Nanobody swaps against an SsgA family regulator

The starting design is a nanobody modelled with all three binding loops (CDR1, CDR2 and CDR3) against its target, an SsgA family sporulation/cell division regulator from Streptomyces buecherae. Every structure and outcome here is computed, not measured. Residues are numbered sequentially along each chain, not by an antibody scheme.

Target: MTTWTDRRTTFVFTPPSDDARAWAFELNALAAHLKREFPGAWTKPEEQLGPGHANGLSFEIRLPDGTWLRGLATQVRADSGAVSVMDATAREAAVLAVSLRDNFVPASNLIEFYSDLGVEIGRGPYPLPAQGSVEEIAAVLQEHLHTVDV

Starting design: QVQLVETGGGLVQTGGSLRLSCKASGRTFFLNPMGWFRQAPGKERDFVAKIRWFSGYITYADSVKGRFTISRDNASNMVYLLMNNLKPEDTAVYYCAALVLPLTPGYRPEDYDYWGQGTQVTVSS

The predicted pose of the binder on its target:
């Protein structure tokens, strides 16, 4: 049984740590995906995000429950990167996680996740399940929060 | 682009207090964590304190724990460092720093993407 909370954190979704190029990641492809999956999505290219010169895509998407979710995708190298959602509950982050798993990445077993709470204490990344509903993935993310929210 | 500007440094006697402020401007919604480092003459930048923006998680260096307090004001994009019971060894240039959506804990200066210009804190005997 999952104990649900309103705890918010940043969740980050990445390719497998042993295959950083597994997504063949392109920011414009992500923008197209978000607009297709989330009607009314806003995207904005971000250039020169810091001294590391990463390019990115900021976005806002409206979830099925009407909540707006804010995120940033970053590109560290030509075909690798990460997609994050800020100030999200486990349920909110799971909506994007399942969308990426099922409709963006080349295969359903190519996502790992972090949270900023987990990173703070040296925990992660963890595999995102290759199967499961939004609710089941939300439960995985919620259990992660219970283990790292110290 | 993001700009960080520190204020509040100065000269203070041992046992005194200062409050440093860091104003973040520009597209700041993705900065997480934000924090403070300090650099004494001839030394490397050392971690002082940090705050995770949305979760609220706070971490201090052992040398300042119990004396310094980090806090934030989300509405104004301000991060503060209240420094109490200051000692001569706290003398340093204090830097505000911010990380763009990191996959690191954020304890090392090289982890951070944005830096302020620094503000001098001098603690006299």
């Amino acid at each position: 049984m999952t104990t649900w909370t309103d705890r918010r954190t940043t969740f980050v979704f990445t390719p497998p740590s042993d295959d950083a190029r597994a997504w063949a990641f392109e920011l414009n492809a992500l923008a197209a995906h978000l607009k297709r999956e989330f009607p009314g999505a806003w995207t904005k290219p971000e250039e020169q995000l810091g001294p590391g010169h990463a390019n990115g895509l900021s976005f806002e998407i409206r979830l099925p429950d009407g909540t707006w979710l804010r995120g940033l995708a970053t590109q560290v190298r030509a075909d690798s990167g990460a997609v994050s959602v800020m100030d999200a509950t486990a349920r909110e982050a799971a909506v994007l996680a399942v969308s990426l798993r099922d409709n963006f990445v080349p295969a359903s077993n190519l996502i790992e996740f972090y949270s900023d709470l987990g990173v703070e204490i040296g925990r992660g990344p963890y595999p995102l399940p290759a199967q499961g509903s939004v609710e089941e993935i939300a439960a995985v993310l919620q259990e992660h929060l219970h283990t790292v929210d110290v | 682009q993001v700009q960080l500007v520190e204020t509040g440094g100065g000269l203070v006697q041992t046992g005194g207090s200062l409050r440093l402020s860091c104003k973040a401007s520009g597209r700041t919604f993705f900065l997480n964590p934000m924090g403070w480092f300090r650099q004494a003459p001839g030394k490397e930048r050392d971690f002082v304190a940090k705050i995770r923006w949305f979760s609220g998680y706070i971490t201090y260096a052992d040398s300042v724990k119990g004396r310094f307090t980090i806090s934030r004001d989300n509405a104004s994009n301000m991060v503060y460092l209240l420094m109490n019971n200051l000692k001569p060894e706290d003398t340093a240039v204090y830097y505000c720093a911010a990380l763009v959506l990191p996959l690191t804990p954020g304890y090392r200066p090289e982890d951070y993407d944005y830096w302020g210009q620094g503000t001098q804190v001098t603690v006299s005997s």

In CDR1, R27 forms a salt bridge with target E46, while F29 and F30 lie against a surface that includes target M86 and L72. In CDR2, F54 also meets target M86, and K50, R52, Y57 and T59 gather around target E120, on a helix. CDR3 adds nonpolar contacts, including V100 with target L49 and L103 with target V12. All swaps are in the binder, and each step builds on the running best, initially this design.

1. Q: What do S55Q in CDR2 and V100K in CDR3 do together? A: Predicted binding is far weaker, and both are discarded. S55 has a backbone hydrogen bond with target R7 and rests against target L117, while V100 touches target L49. The variant cannot be placed reliably, so its contacts are unknown. Glutamine may crowd a tight site, or lysine's charge may suit a leucine neighbour poorly, but neither swap is isolated.

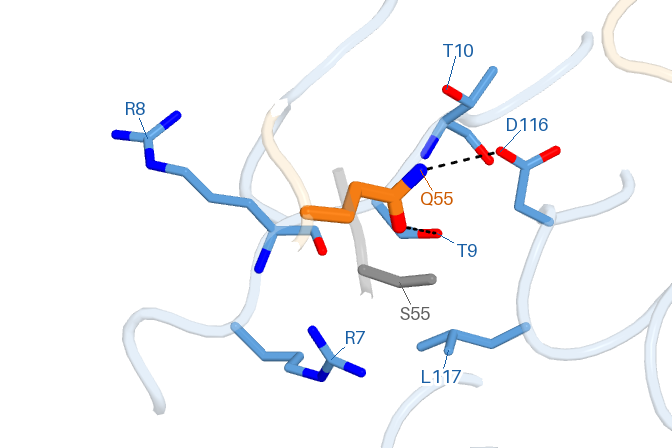
S55Q near target R7, D116 and L117, with the old side chain gray, the new one orange and target residues blue. The close-ups each come from a single predicted structure, whose polar contacts are dashed; a bond that most other predictions lack is treated as absent in the text.

2. Q: How does R27Y in CDR1 fare? A: It underperforms in silico, so R27 stays. Tyrosine lies against target W42, K44 and E46 and hydrogen bonds to K44, but gives up arginine's salt bridge to E46 and hydrogen bond to target S58. A neutral ring apparently cannot make up for those polar links.

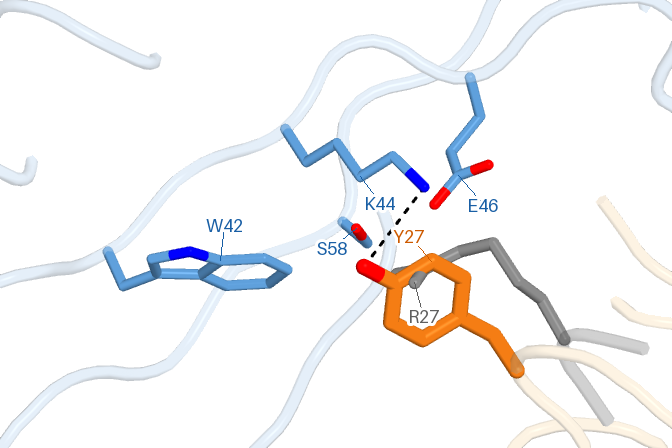
R27Y among target W42, K44, E46 and S58.

3. Q: What follows from R52F in CDR2? A: Predicted affinity is lower, and the running best stands. R52 touches target D116 and forms a salt bridge with target E120. No dependable arrangement emerges for the variant, but removing a positive charge from beside these acids is a plausible cause.

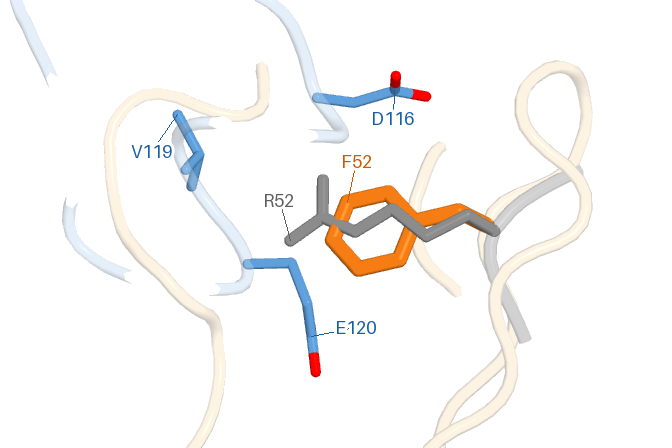
R52F beside target D116, V119 and E120.

4. Q: Y107E puts an acid in place of a ring in CDR3; what is the effect? A: The predicted effect is positive, and E107 is carried forward. Tyrosine only grazes target E120, and glutamate has no lasting target contact. Elsewhere, binder D113 gains contact with target G50, while R27 loses its packing against target K44 and E46, as does P105 against target V119. These shifts do not readily explain the gain.

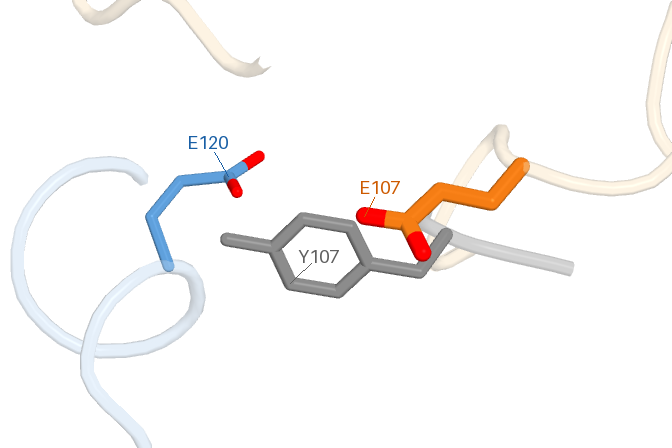
Y107E shown with target E120.

5. Q: What happens when F29S in CDR1 accompanies P105R in CDR3? A: The pair is predicted to destabilize the complex greatly and is dropped. F29 rests against target R70 and M86, which serine scarcely reaches. R105 contacts target E120 and hydrogen bonds to its backbone, where proline only brushes it. Nearby, binder V100 loses target L49, and binder L101 and P102 change partners. Either the missing ring or the shifted CDR3 could be responsible.

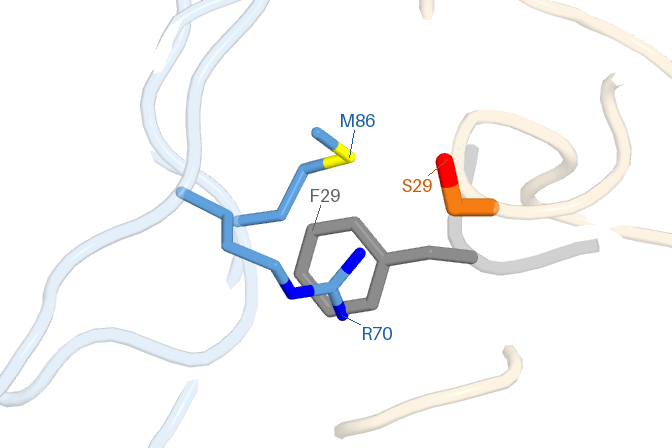
F29S beside target R70 and M86.

6. Q: What does F29S do alone? A: Predicted binding is far weaker, so F29 remains. The serine variant has no trustworthy placement, but this swap evidently needs no help from P105R to do harm. The likely loss is the broad ring surface covering target R70 and M86.

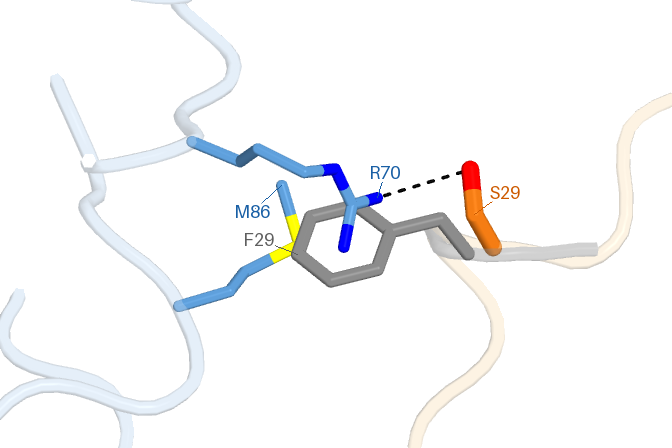
F29S with target R70 and M86.

7. Q: How does P102Y in CDR3 compare with the running best? A: It underperforms in silico by a wide margin and is set aside. Proline sits against target V12 and T74; tyrosine keeps V12 but trades T74 for target T10. The site may prefer a compact residue, or the loop may depend on proline's restricted backbone.

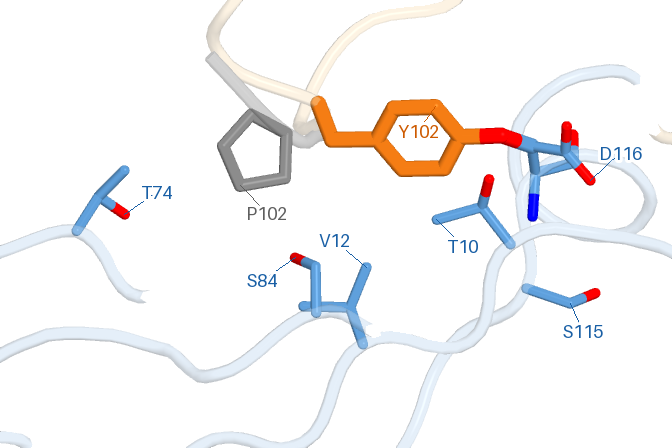
P102Y among target residues including T10, V12 and T74.

8. Q: What comes of pairing W53I and T59V in CDR2? A: Predicted affinity is higher, and both join the running best. Neither tryptophan nor isoleucine at 53 holds a steady contact with the target, and both threonine and valine at 59 merely skim target E120. Binder R27 regains its packing against target K44. The local contacts offer no explanation, and neither swap can take the credit alone.

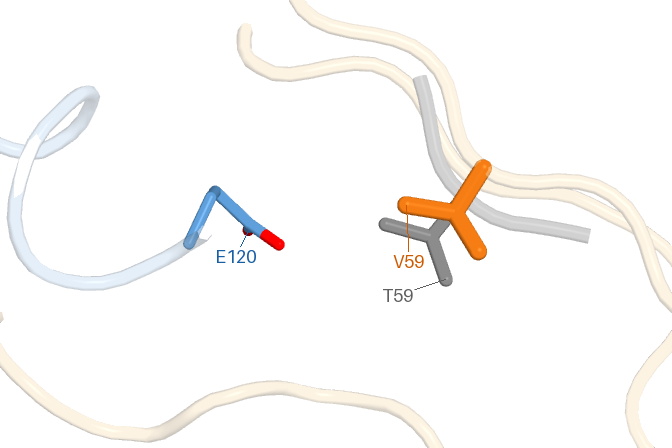
T59V next to target E120.

9. Q: On this updated design, what is the effect of F29S? A: The predicted effect is negative, though less severe than in step 6, and F29 is retained. The ring contacts target S58, R70 and M86, whereas serine makes only glancing contact with R70. Binder F30 picks up target M86, which may partly compensate.

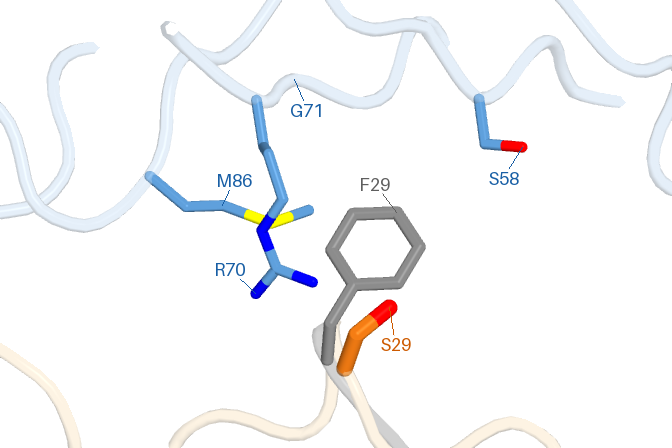
F29S near target S58, R70, G71 and M86.

10. Q: F54M exchanges a CDR2 ring for a flexible nonpolar chain; how does it fare? A: Predicted affinity is much lower, so F54 stays. Phenylalanine meets target M86 and D87, while methionine meets target T9 and D87. Binder N32 loses a hydrogen bond to target T10, and S55 loses its packing against target T9 and L117. New links from F30 to target M86 and from R52 to target D116 do not make up the difference. The flat, rigid ring may hold neighbouring contacts in place.

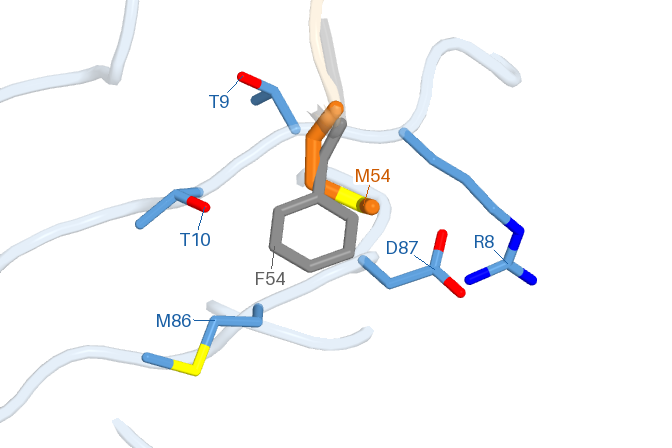
F54M among target T9, T10, M86 and D87.

11. Q: What results from F30L in CDR1 plus Y57R in CDR2? A: Together they are predicted to destabilize the complex severely, and neither is kept. F30 spans target E46, L49 and L72, but leucine reaches only L72. Arginine at 57 keeps tyrosine's contacts with target L117 and E120 and hydrogen bonds to the backbone of target V148, yet loses target I121. Reduced nonpolar contact is a reasonable explanation, though each swap's share is unknown.

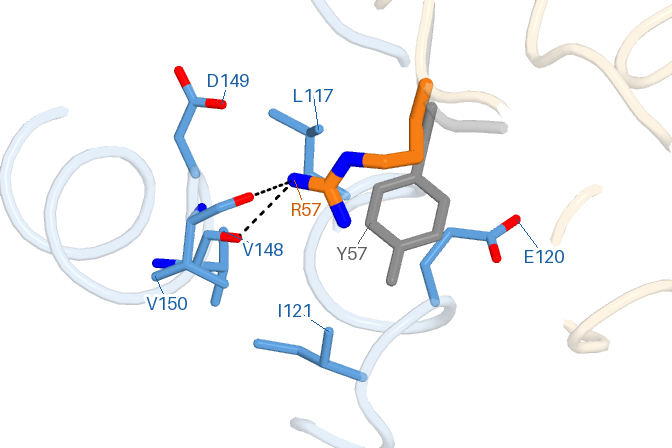
Y57R near target L117, E120, I121 and V148.

12. Q: V100I adds a carbon to a CDR3 side chain; what follows? A: Predicted binding is about the same, and V100 is retained. Both residues lean on target L49, suggesting that either branched nonpolar side chain serves this spot.

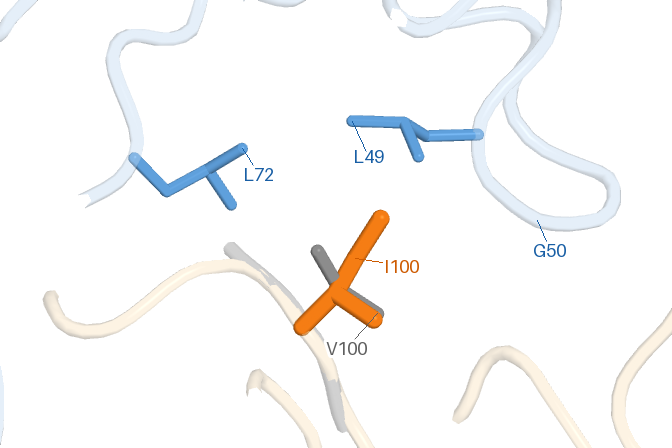
V100I beside target L49, G50 and L72.

13. Q: How does P33I in CDR1 perform? A: It outperforms the running best in silico and is carried forward. Neither residue keeps up any contact with the target. Elsewhere, binder P102 gains contact with target T10, and N32 loses its hydrogen bond to target D116. Replacing proline may let the loop settle differently, but the contacts leave the cause open.

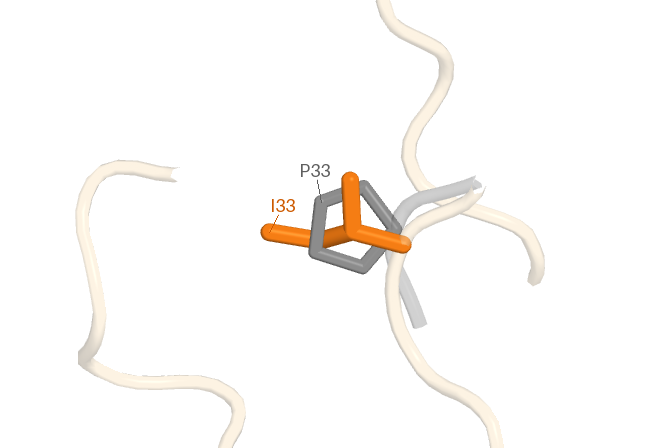
P33I, with no target residue close enough to be drawn.

14. Q: What does the added hydroxyl of F30Y do in CDR1? A: The predicted effect is roughly neutral, so F30 stays. In the running best, F30 touches only target L72; tyrosine also reaches target E46 and L49. Either ring seems acceptable, and a wider footprint need not bring a gain.

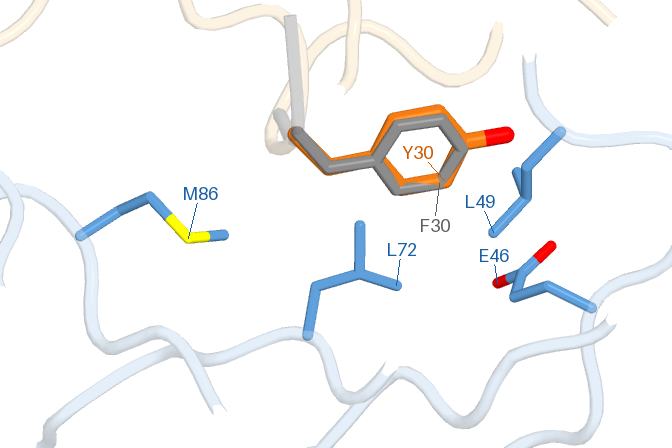
F30Y among target E46, L49, L72 and M86.

15. Q: What is the result of N32E in CDR1? A: Predicted affinity is essentially unchanged, and N32 remains. Glutamate preserves asparagine's hydrogen bond to target T10 and adds packing there, while binder F30 gains contact with target M86. It also brings negative charge close to target D116, so gains and repulsion may cancel.

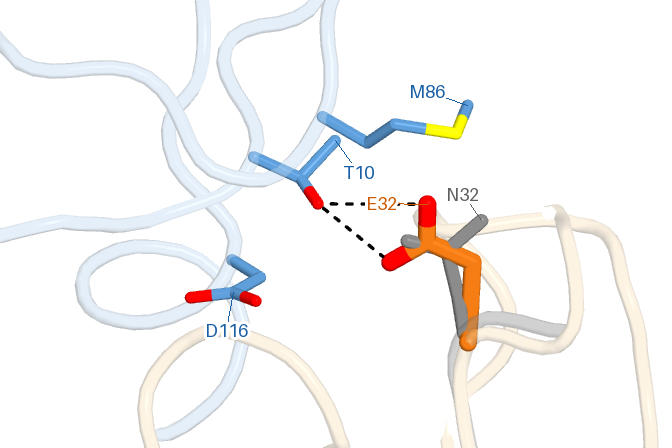
N32E near target T10, M86 and D116.

The overall best is the design from step 13, carrying P33I, W53I, T59V and Y107E. Its predicted binding is far stronger than that of the starting design, and its interface is modelled with confidence.

Final design: QVQLVETGGGLVQTGGSLRLSCKASGRTFFLNIMGWFRQAPGKERDFVAKIRIFSGYIVYADSVKGRFTISRDNASNMVYLLMNNLKPEDTAVYYCAALVLPLTPGERPEDYDYWGQGTQVTVSS

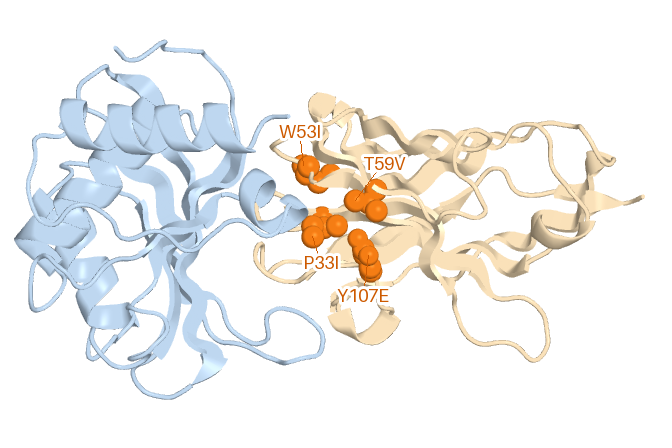
The whole final complex, with the target pale blue, the binder pale orange and side chains that differ from the start as orange spheres.

For this target, the predictions favor aromatic rings at binder positions 29 and 54, both against target M86, and arginines at 27 and 52, paired with target E46 and E120. They also favor proline over tyrosine at 102, beside target V12. Binder K50 and L103 contact the target in both the starting and final designs but are untested. S55 and Y57, against target L117, seem worth keeping, although the evidence comes only from paired swaps. There is latitude for phenylalanine or tyrosine at binder position 30, asparagine or glutamate at 32, and valine or isoleucine at 100.

The predictions argue against shrinking binder F29 to serine, exchanging F54 for methionine, or replacing either salt-bridging arginine with a ring. The predicted gains all come from positions with little or no direct target contact, and they resist simple rules: binder E107 even ends up near the like-charged target E120. The favored approach is to preserve the aromatic contacts and salt bridges while varying the loop residues around them.